Substitutions in an antibody Fv designed against ribosomal protein uL23

Target, large ribosomal subunit protein uL23 of Acidithiobacillus ferrooxidans: MNAERKYLVLLAPVISEKSTMVQQQANQFVFKVARDATKREIRSAVEKLFEVQVLSVQTCNYLGKEKRVGRHVGRRSSWKKAYVRLAEGSSIDYGVA

Starting Fv: VH: EVQLQQSGPGLVKPSQTLSLTCAISGDSISNTENRWNWIRQSPSRGLEWLGRTFFISDWFNDYAVSVKSRITINPDTSKNQFSLQLNSVTPEDTAVYYCARAQLMENSDYSRTPFGVWGQGTMVTVSS VL: QAVVTQPASVSGSPGQSITISCTGTSSDVRLMDYVSWYQQHPGKAPKLIIYEATKRASGISYRFSGSKSGNTASLTISGLQAEDEANYYCSSGRGRISFGGGTKVTVL

Folding the sequences together gives this model.
Amino acid sequence: MNAERKYLVLLAPVISEKSTMVQQQANQFVFKVARDATKREIRSAVEKLFEVQVLSVQTCNYLGKEKRVGRHVGRRSSWKKAYVRLAEGSSIDYGVA
Amino acid sequence: EVQLQQSGPGLVKPSQTLSLTCAISGDSISNTENRWNWIRQSPSRGLEWLGRTFFISDWFNDYAVSVKSRITINPDTSKNQFSLQLNSVTPEDTAVYYCARAQLMENSDYSRTPFGVWGQGTMVTVSS
Amino acid sequence: QAVVTQPASVSGSPGQSITISCTGTSSDVRLMDYVSWYQQHPGKAPKLIIYEATKRASGISYRFSGSKSGNTASLTISGLQAEDEANYYCSSGRGRISFGGGTKVTVL
């Protein structure tokens, strides 16, 4: 995986009550990732960008939400969510900017 | 040329908050390849990494376990600087404090950035 | 997080070579692939000299070389000069960094 790809794989953290709970209970962090991202790419990107050891990656595909614009029905882009479990002693803390 | 300029008081009373600032010139605090660190040095503990802040798609922190309950590192993008706050200090927090830039290094397995640029250091004494 | 140890002091005569060891306590010997070495003169900030165990930082003399074998990284200073008298620190770890206790190099 080239250097630029790792910045394209990880799109955003997913911050919710559920994701905060899995972080505390299982040292598991949740990211919105590129739809074409593989588990291998996600693992490599997280390990390189955050300098942590990843134990496992699980992904979930989401169908984009339906939207209506006047008389037309469209669909927002599909997206992929990744659940990344970190080794004990590793962590990712979400900052405040 | 990248330079780090530190500022902040050198004397702090016990139980108060130590507060330092590191100003960056020649680089952007939002550069996704950089990691912005605080490190301290004392005769009894030697060099001790305290934590870092960095930007990818959002801001992230990573703090040493020994200070995690007391430390905050904040970026200030408008001033191109980052801060250290260490709460509830004791005389054991007396040290020279350094800010440092680490850069992301490419390889096939682990990536570990070296501290290639350092601030000038700030001696902080915690005393009544 | 990896803990590394260094000898307290090493000495040598001008023109000779000296070696400083940095030994890890972690069972994951791959962490020694990412050892960095820093030189610190009194009253100054540390200066990066070696990273990734063997790579010289920009502007660092070829007299400084790094190597690694198993759980030990080594810094070698050849052609020892008076200005090499300083404290030398190794560091290791992934994201969270651990420094060695430092080695005082004395030029006799």

The site combines helical residues around Tyr7 and Leu49, a hydrophobic patch formed by Pro13, Phe50, Ile92 and Tyr94, and exposed backbone at Asp93 and Gly95. Beside the patch, VH Arg35 and VH Arg52 hydrogen-bond to the backbone leading into acidic Glu51. Binder residues are marked VH or VL, unmarked residues belong to the target, and numbering is sequential along each chain. All structures and effects described here are model predictions, plausible but untested by experiment.

Round 1 introduces VH p.Asn61Asp and VH p.Leu104Met. VH Asn61, in CDR-H2, pairs backbone to backbone with Asp93, while VH Leu104, in CDR-H3, grazes Lys6, Tyr7, Lys48 and Leu49. The modelled interaction gets weaker than in the starting design. The backbone bond survives and the methionine rests against Lys48 and Leu49, but VH Ile56 loses Phe50. A carboxylate near Asp93 may be unfavorable, although neither substitution is tested alone.

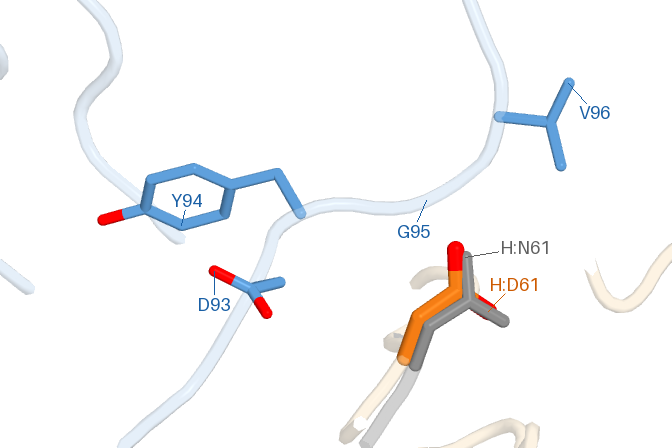
VH p.Asn61Asp near Asp93 and Tyr94, with the old side chain gray, the new one orange and target residues blue. In every panel, a dashed line is a polar contact in that particular model; the text goes by what most predictions agree on, which may be fewer bonds.

Round 2 tests VH p.Arg112Ser in CDR-H3, where the arginine only brushes Glu51. Computed binding goes up, and this variant becomes the running best. The serine is equally peripheral, but VL Arg94 gains a hydrogen bond to the Glu47 backbone, while VH Asp62 approaches the similarly charged Asp93. Removing a bulky cation may let neighboring loops settle differently.

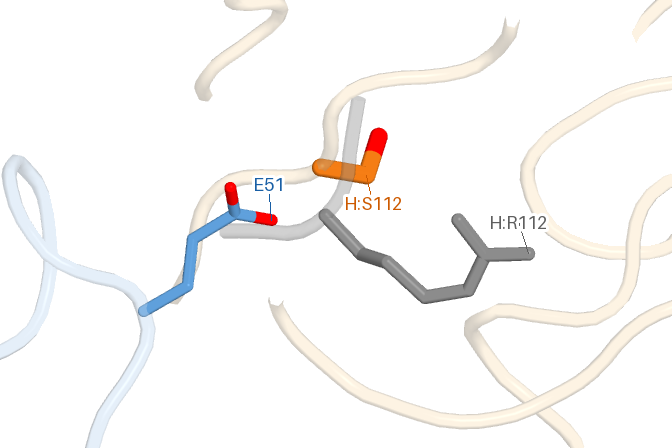
VH p.Arg112Ser beside Glu51.

Round 3 combines VH p.Phe54Leu with VH p.Asn107Leu. The CDR-H2 phenylalanine lies against Phe50, and the backbone of the CDR-H3 asparagine hydrogen-bonds to Lys48. Computed binding goes down, and the pair is dropped. VH Leu54 still meets Phe50, but VH Leu107 finds no lasting partner, and VH Thr32 loses its backbone bond to Tyr7. The missing hydrogen bonds may account for the decline.

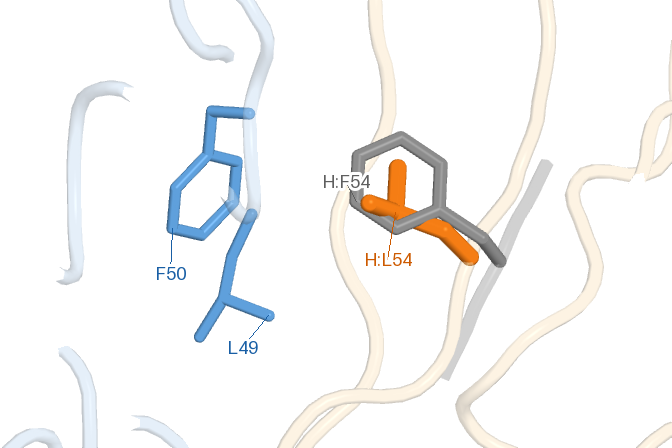
VH p.Phe54Leu beside Leu49 and Phe50.

In round 4, VH p.Met105Arg replaces a CDR-H3 residue with no persistent target contact. The modelled interaction is essentially unchanged, and the methionine stays. The arginine also fails to engage the target, which probably explains why the added charge matters little.

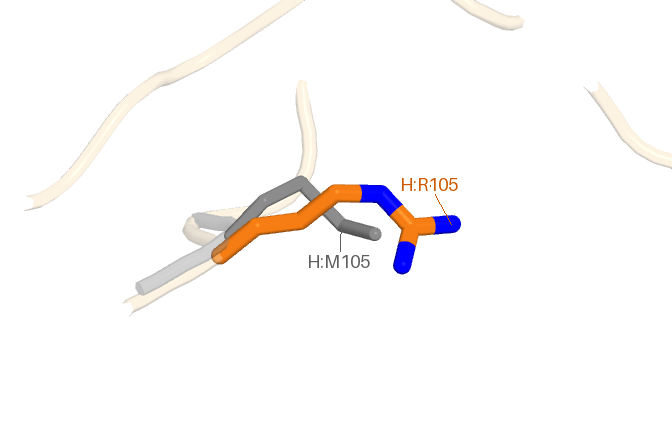
VH p.Met105Arg, with no target residue close enough to draw.

Round 5 brings together VH p.Asp58Leu, VH p.Phe60Leu, VH p.Asn107Gln and VL p.Arg94Lys. VH Asp58 touches Pro13, VH Phe60 covers the hydrophobic patch, and VH Asn107 bonds to Lys48. VL Arg94 contacts Glu51 and the Glu47 backbone. The modelled interaction gets much weaker, and none is kept. VH Leu58 reaches Pro13 and Tyr94, but VH Leu60 retains only Phe50 and Tyr94, and the bonds to Lys48 and Glu47 disappear. Leucine plausibly covers the patch less well than a broad aromatic ring, though its share of the loss is unresolved.

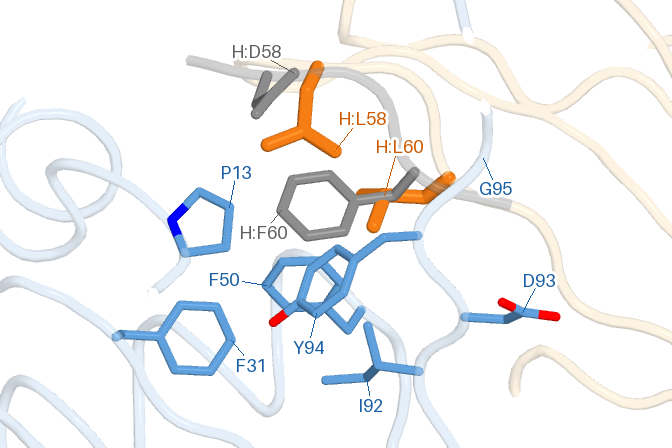
VH p.Phe60Leu and VH p.Asp58Leu with Pro13, Phe50, Ile92 and Tyr94.

Round 6 makes VL p.Met32Phe in CDR-L1, where the methionine has no regular partner on the target. Computed binding holds about level, leaving the running best in place. The ring finds no partner either, so its hydrophobic surface apparently goes unused.

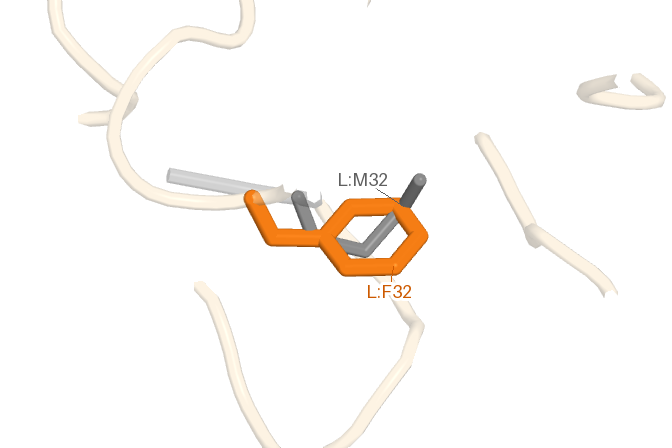
VL p.Met32Phe, with no target residue within drawing range.

Round 7 applies VH p.Arg52Leu, VH p.Ile56Val, VH p.Ser57Arg and VH p.Leu104Phe. VH Arg52 bonds to the Phe50 backbone and forms a salt bridge with Glu51, and VH Ile56 sits against Leu49 and Phe50. VH Ser57 skims Leu11 and Ala12, as VH Leu104 does the helices. Computed binding goes down sharply, and the set is discarded. The model cannot place this Fv reliably, so new contacts are unknown. Loss of the polar interactions of VH Arg52 is one likely contributor.

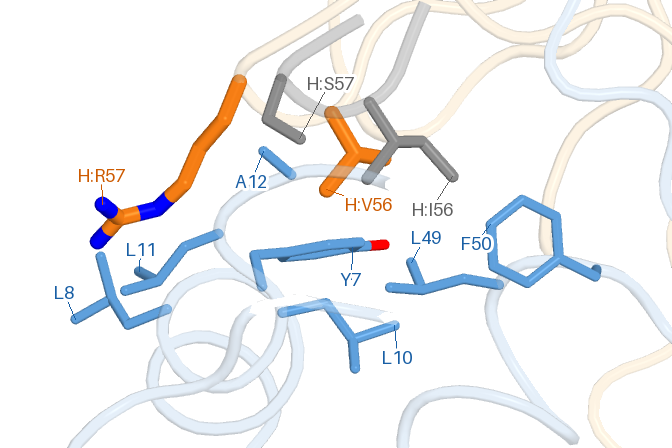
VH p.Ser57Arg and VH p.Ile56Val near Tyr7, Leu11, Leu49 and Phe50.

Round 8 comprises VH p.Phe54Val, VH p.Trp59Asn, VH p.Asn61Ser and VH p.Thr113Asn. The original residues respectively contact Phe50, pair with the Gly95 backbone, pair with the Asp93 backbone and hydrogen-bond to Glu51. The result is a far weaker modelled interaction, and the running best stands. No dependable binding arrangement emerges. Side chains can influence backbone pairing by shaping a loop, but the cause cannot be assigned here.

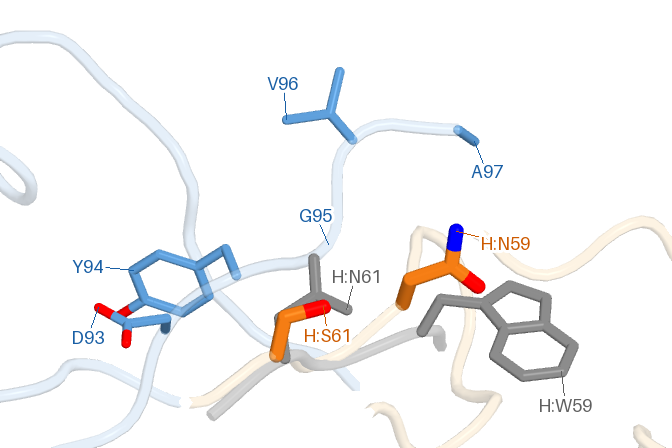
VH p.Trp59Asn and VH p.Asn61Ser along Asp93 to Ala97, with the variant overlaid on the earlier design's pose.

Round 9 introduces VH p.Phe54Leu, VH p.Ser57Lys, VL p.Ala57Pro and VL p.Ile97Val. VH Phe54 contacts Phe50, VH Ser57 lightly touches Leu11 and Ala12, and neither VL residue engages the target. The modelled interaction gets stronger, and all four enter the running best. VH Lys57 hydrogen-bonds to the backbones of Tyr7 and Leu10 and lies along Tyr7 and Leu11. VH Leu54 only grazes Leu49 and Phe50, and the VL positions remain uninvolved. Elsewhere, VH Arg35 gains a salt bridge to Glu51, while VH Glu106 loses its bridge to Lys6. The lysine is the likeliest contributor, since its long chain can carry an amine to carbonyls beyond the reach of serine.

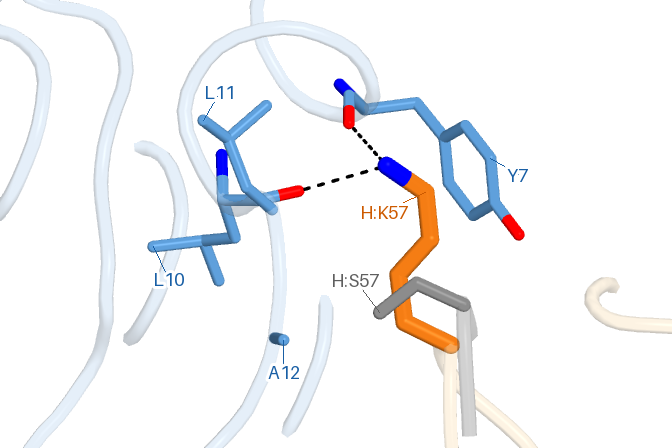
VH p.Ser57Lys with Tyr7, Leu10, Leu11 and Ala12.

Round 10 tests VH p.Leu54Ala, VH p.Asp58Glu, VH p.Phe60Ile and VH p.Ser111Thr. VH Phe60 now contacts Phe31 as well as the rest of the patch, and VH Asp58 touches Pro13. VH Leu54 is marginal to Leu49 and Phe50, as VH Ser111 is to Lys48 and Glu51. Computed binding drops steeply, and the variant is set aside. Its placement is too uncertain to yield contacts. As in round 5, losing the ring of VH Phe60 is a suspect, with the accompanying substitutions preventing a firm conclusion.

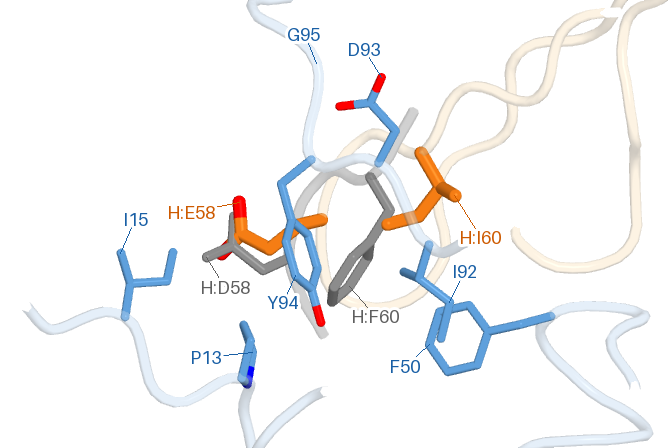
VH p.Phe60Ile and VH p.Asp58Glu near Pro13, Phe50, Ile92 and Tyr94.

Round 11 makes VH p.Arg35Thr alone. This CDR-H1 arginine bonds to the Leu49 backbone and pairs with the charge of Glu51. The modelled interaction becomes far weaker, so the arginine stays. The variant has no reliable docked position. Threonine, short and neutral, presumably cannot replace either interaction.

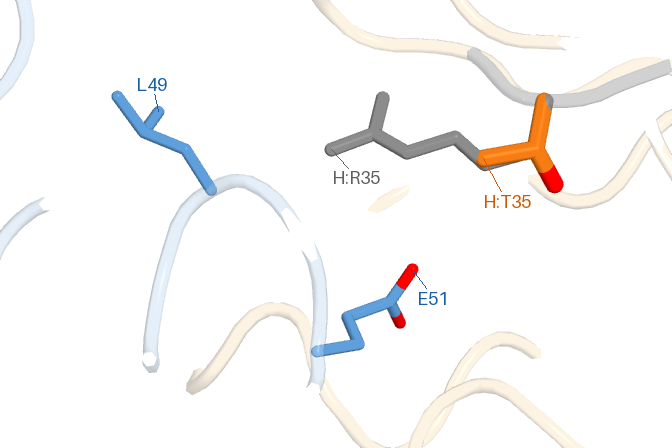
VH p.Arg35Thr near Leu49 and Glu51, with the variant superposed on the earlier design's pose.

Round 12 pairs VH p.Arg52Ala with VL p.Gly95Tyr. The arginine holds Glu51 and the Phe50 backbone, while the CDR-L3 glycine just reaches Glu51. Computed binding goes far down, and neither is retained. The model settles on no convincing complex. A lost salt bridge, crowding by the tyrosine, or both could be responsible.

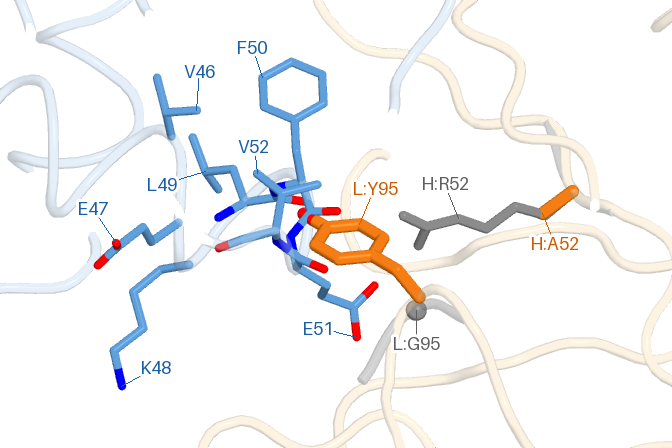
VL p.Gly95Tyr and VH p.Arg52Ala beside Val46 to Val52, with the variant placed on the earlier design's pose.

In round 13, VH p.Tyr110Gly removes a CDR-H3 ring at a position in slight contact with Lys48. Computed binding is about the same, and the running best is unchanged. The glycine remains marginal. VH Glu106 regains its bridge to Lys6 and VH Ser111 bonds to the Lys48 backbone, but VH Arg35 loses its bridge to Glu51, so the changes may offset one another.

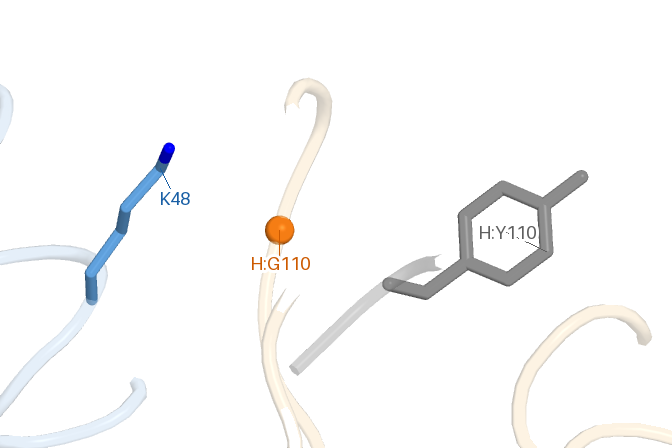
VH p.Tyr110Gly beside Lys48.

Round 14 combines VH p.Asn107Leu with VH p.Tyr110Gly. In the running best, the asparagine no longer has a stable target contact, and the tyrosine brushes Lys48. Computed binding goes up, and both are carried forward. VH Leu107 nestles against Ala3, Glu4 and Tyr7, and the VH Gly110 backbone bonds to Lys48. VH Leu104 also meets Lys48, while VH Glu106 engages Ala3 and Lys6. Since the glycine alone changes little, the leucine appears to supply the gain by covering the N-terminal helix. It finds no such contact in round 3, suggesting that it depends on its surroundings, perhaps on the flexibility of the glycine.

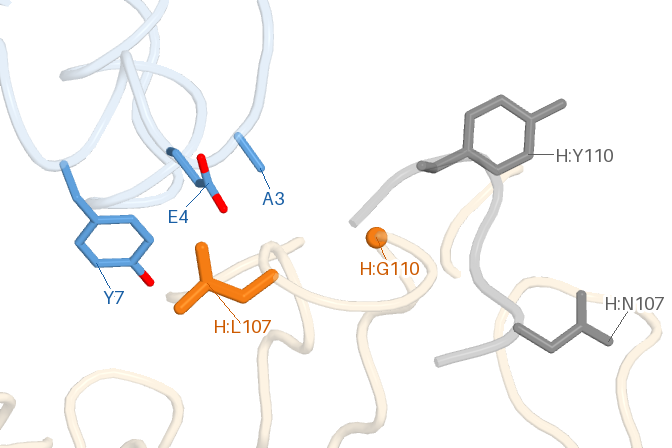
VH p.Asn107Leu and VH p.Tyr110Gly with Ala3, Glu4 and Tyr7, with the old binder overlaid on the new pose.

Round 15 tests VL p.Gly95Lys, at the glycine bordering Glu51. The modelled interaction gets much weaker, and the glycine is retained. The lysine contacts Glu51 and Val52 and bonds to the Ser91 backbone, so the contacts do not explain the loss. This position may need the small size or backbone freedom of glycine, which would also fit round 12.

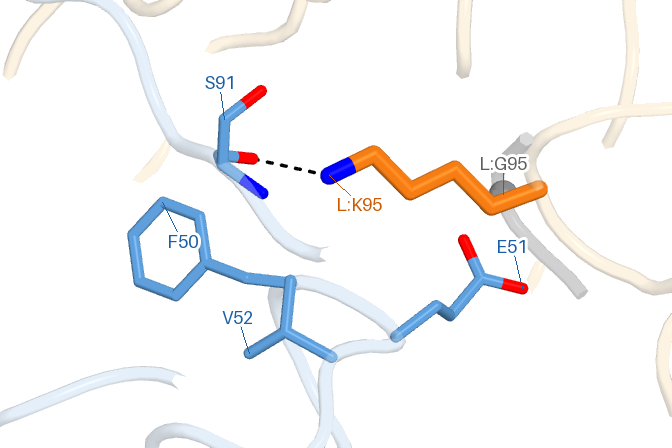
VL p.Gly95Lys among Phe50, Glu51, Val52 and Ser91.

Round 16 makes VH p.Lys57Ser, replacing the lysine that bonds to the Tyr7 and Leu10 backbones and rests on Leu11. Computed binding goes down by a wide margin, and the lysine stays. The serine merely skims Leu10, Leu11 and Ala12. This isolated reversion shows that the lysine matters in the model, probably through its reach to the target backbone. Arginine here in round 7 comes with too many other substitutions to be judged.

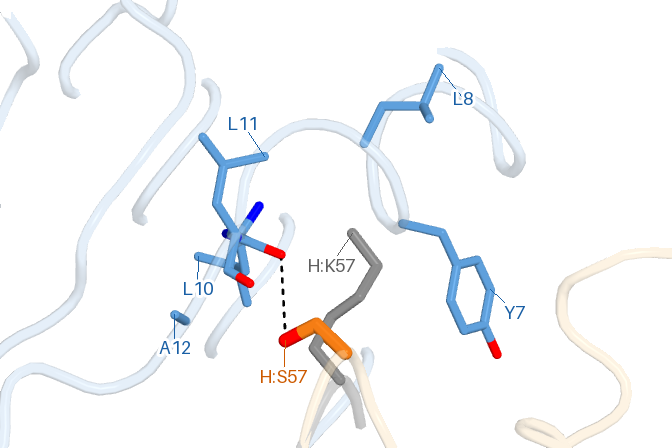
VH p.Lys57Ser near Tyr7, Leu10, Leu11 and Ala12.

Round 17 introduces VH p.Gly110Trp, where the glycine backbone bonds to Lys48. A weaker modelled interaction results, and the substitution is dropped. The tryptophan makes no sustained contact, and VH Leu104, VH Glu106 and VH Leu107 lose their packing against Lys48, Ala3 and Glu4 respectively, despite some gains elsewhere. A bulky residue here seems to disfavor the loop shape that suits VH Leu107.

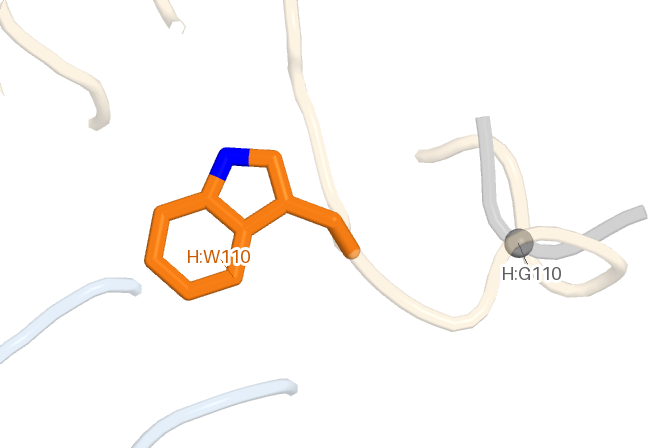
VH p.Gly110Trp, with the old binder superposed on the new pose and no target residue near enough to draw.

Round 18 tests VH p.Arg35Leu, at the arginine linking the Leu49 backbone and Glu51. Computed binding falls greatly, and the running best stands. The model gives no trustworthy placement. Leucine offers neither charge nor a side-chain hydrogen bond donor, and together with round 11 this suggests a need for a long, cationic residue.

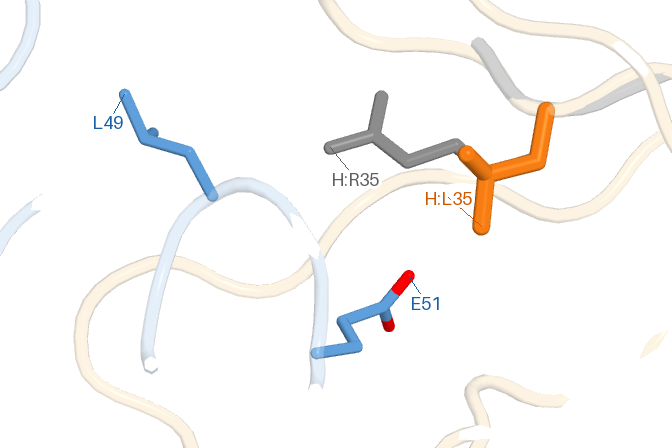
VH p.Arg35Leu near Leu49 and Glu51, with the variant overlaid on the earlier design's pose.

The best design overall is that of round 14, with a confidently modelled interface and far stronger predicted binding than the start. It carries VH p.Phe54Leu, VH p.Ser57Lys, VH p.Asn107Leu, VH p.Tyr110Gly, VH p.Arg112Ser, VL p.Ala57Pro and VL p.Ile97Val.

Final Fv: VH: EVQLQQSGPGLVKPSQTLSLTCAISGDSISNTENRWNWIRQSPSRGLEWLGRTLFIKDWFNDYAVSVKSRITINPDTSKNQFSLQLNSVTPEDTAVYYCARAQLMELSDGSSTPFGVWGQGTMVTVSS VL: QAVVTQPASVSGSPGQSITISCTGTSSDVRLMDYVSWYQQHPGKAPKLIIYEATKRPSGISYRFSGSKSGNTASLTISGLQAEDEANYYCSSGRGRVSFGGGTKVTVL

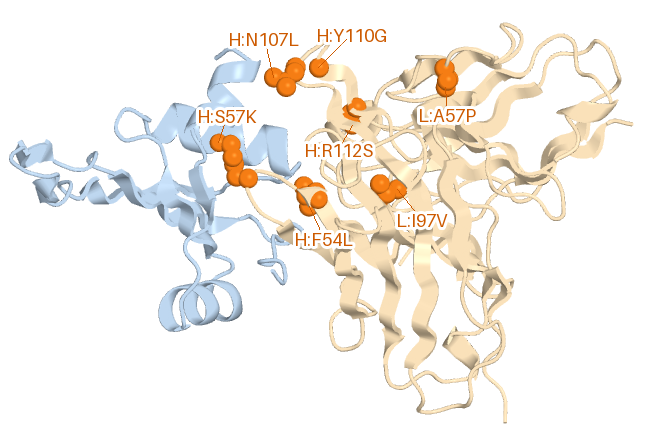
The final complex, with the target pale blue, the binder pale orange and side chains that differ from the start as orange spheres.

Against this target, the predictions favor long cationic side chains that reach exposed backbone: VH Arg35 at Leu49 and Glu51, VH Lys57 at Tyr7 and Leu10, and, on evidence from combined substitutions only, VH Arg52 at Phe50 and Glu51. With the same caveat, they favor aromatic VH Phe60 on the hydrophobic patch, flanked by backbone pairing with Asp93 and Gly95. In CDR-H3 they favor hydrophobic VH Leu107 against the N-terminal helix, accompanied by flexible VH Gly110 and small VH Ser112. The substitutions tried at VH Met105 and VL Met32, away from the interface, offer little. The changes to avoid are shortening or neutralizing the cationic anchors, adding bulk at VL Gly95 or VH Gly110, and possibly placing an acid beside Asp93.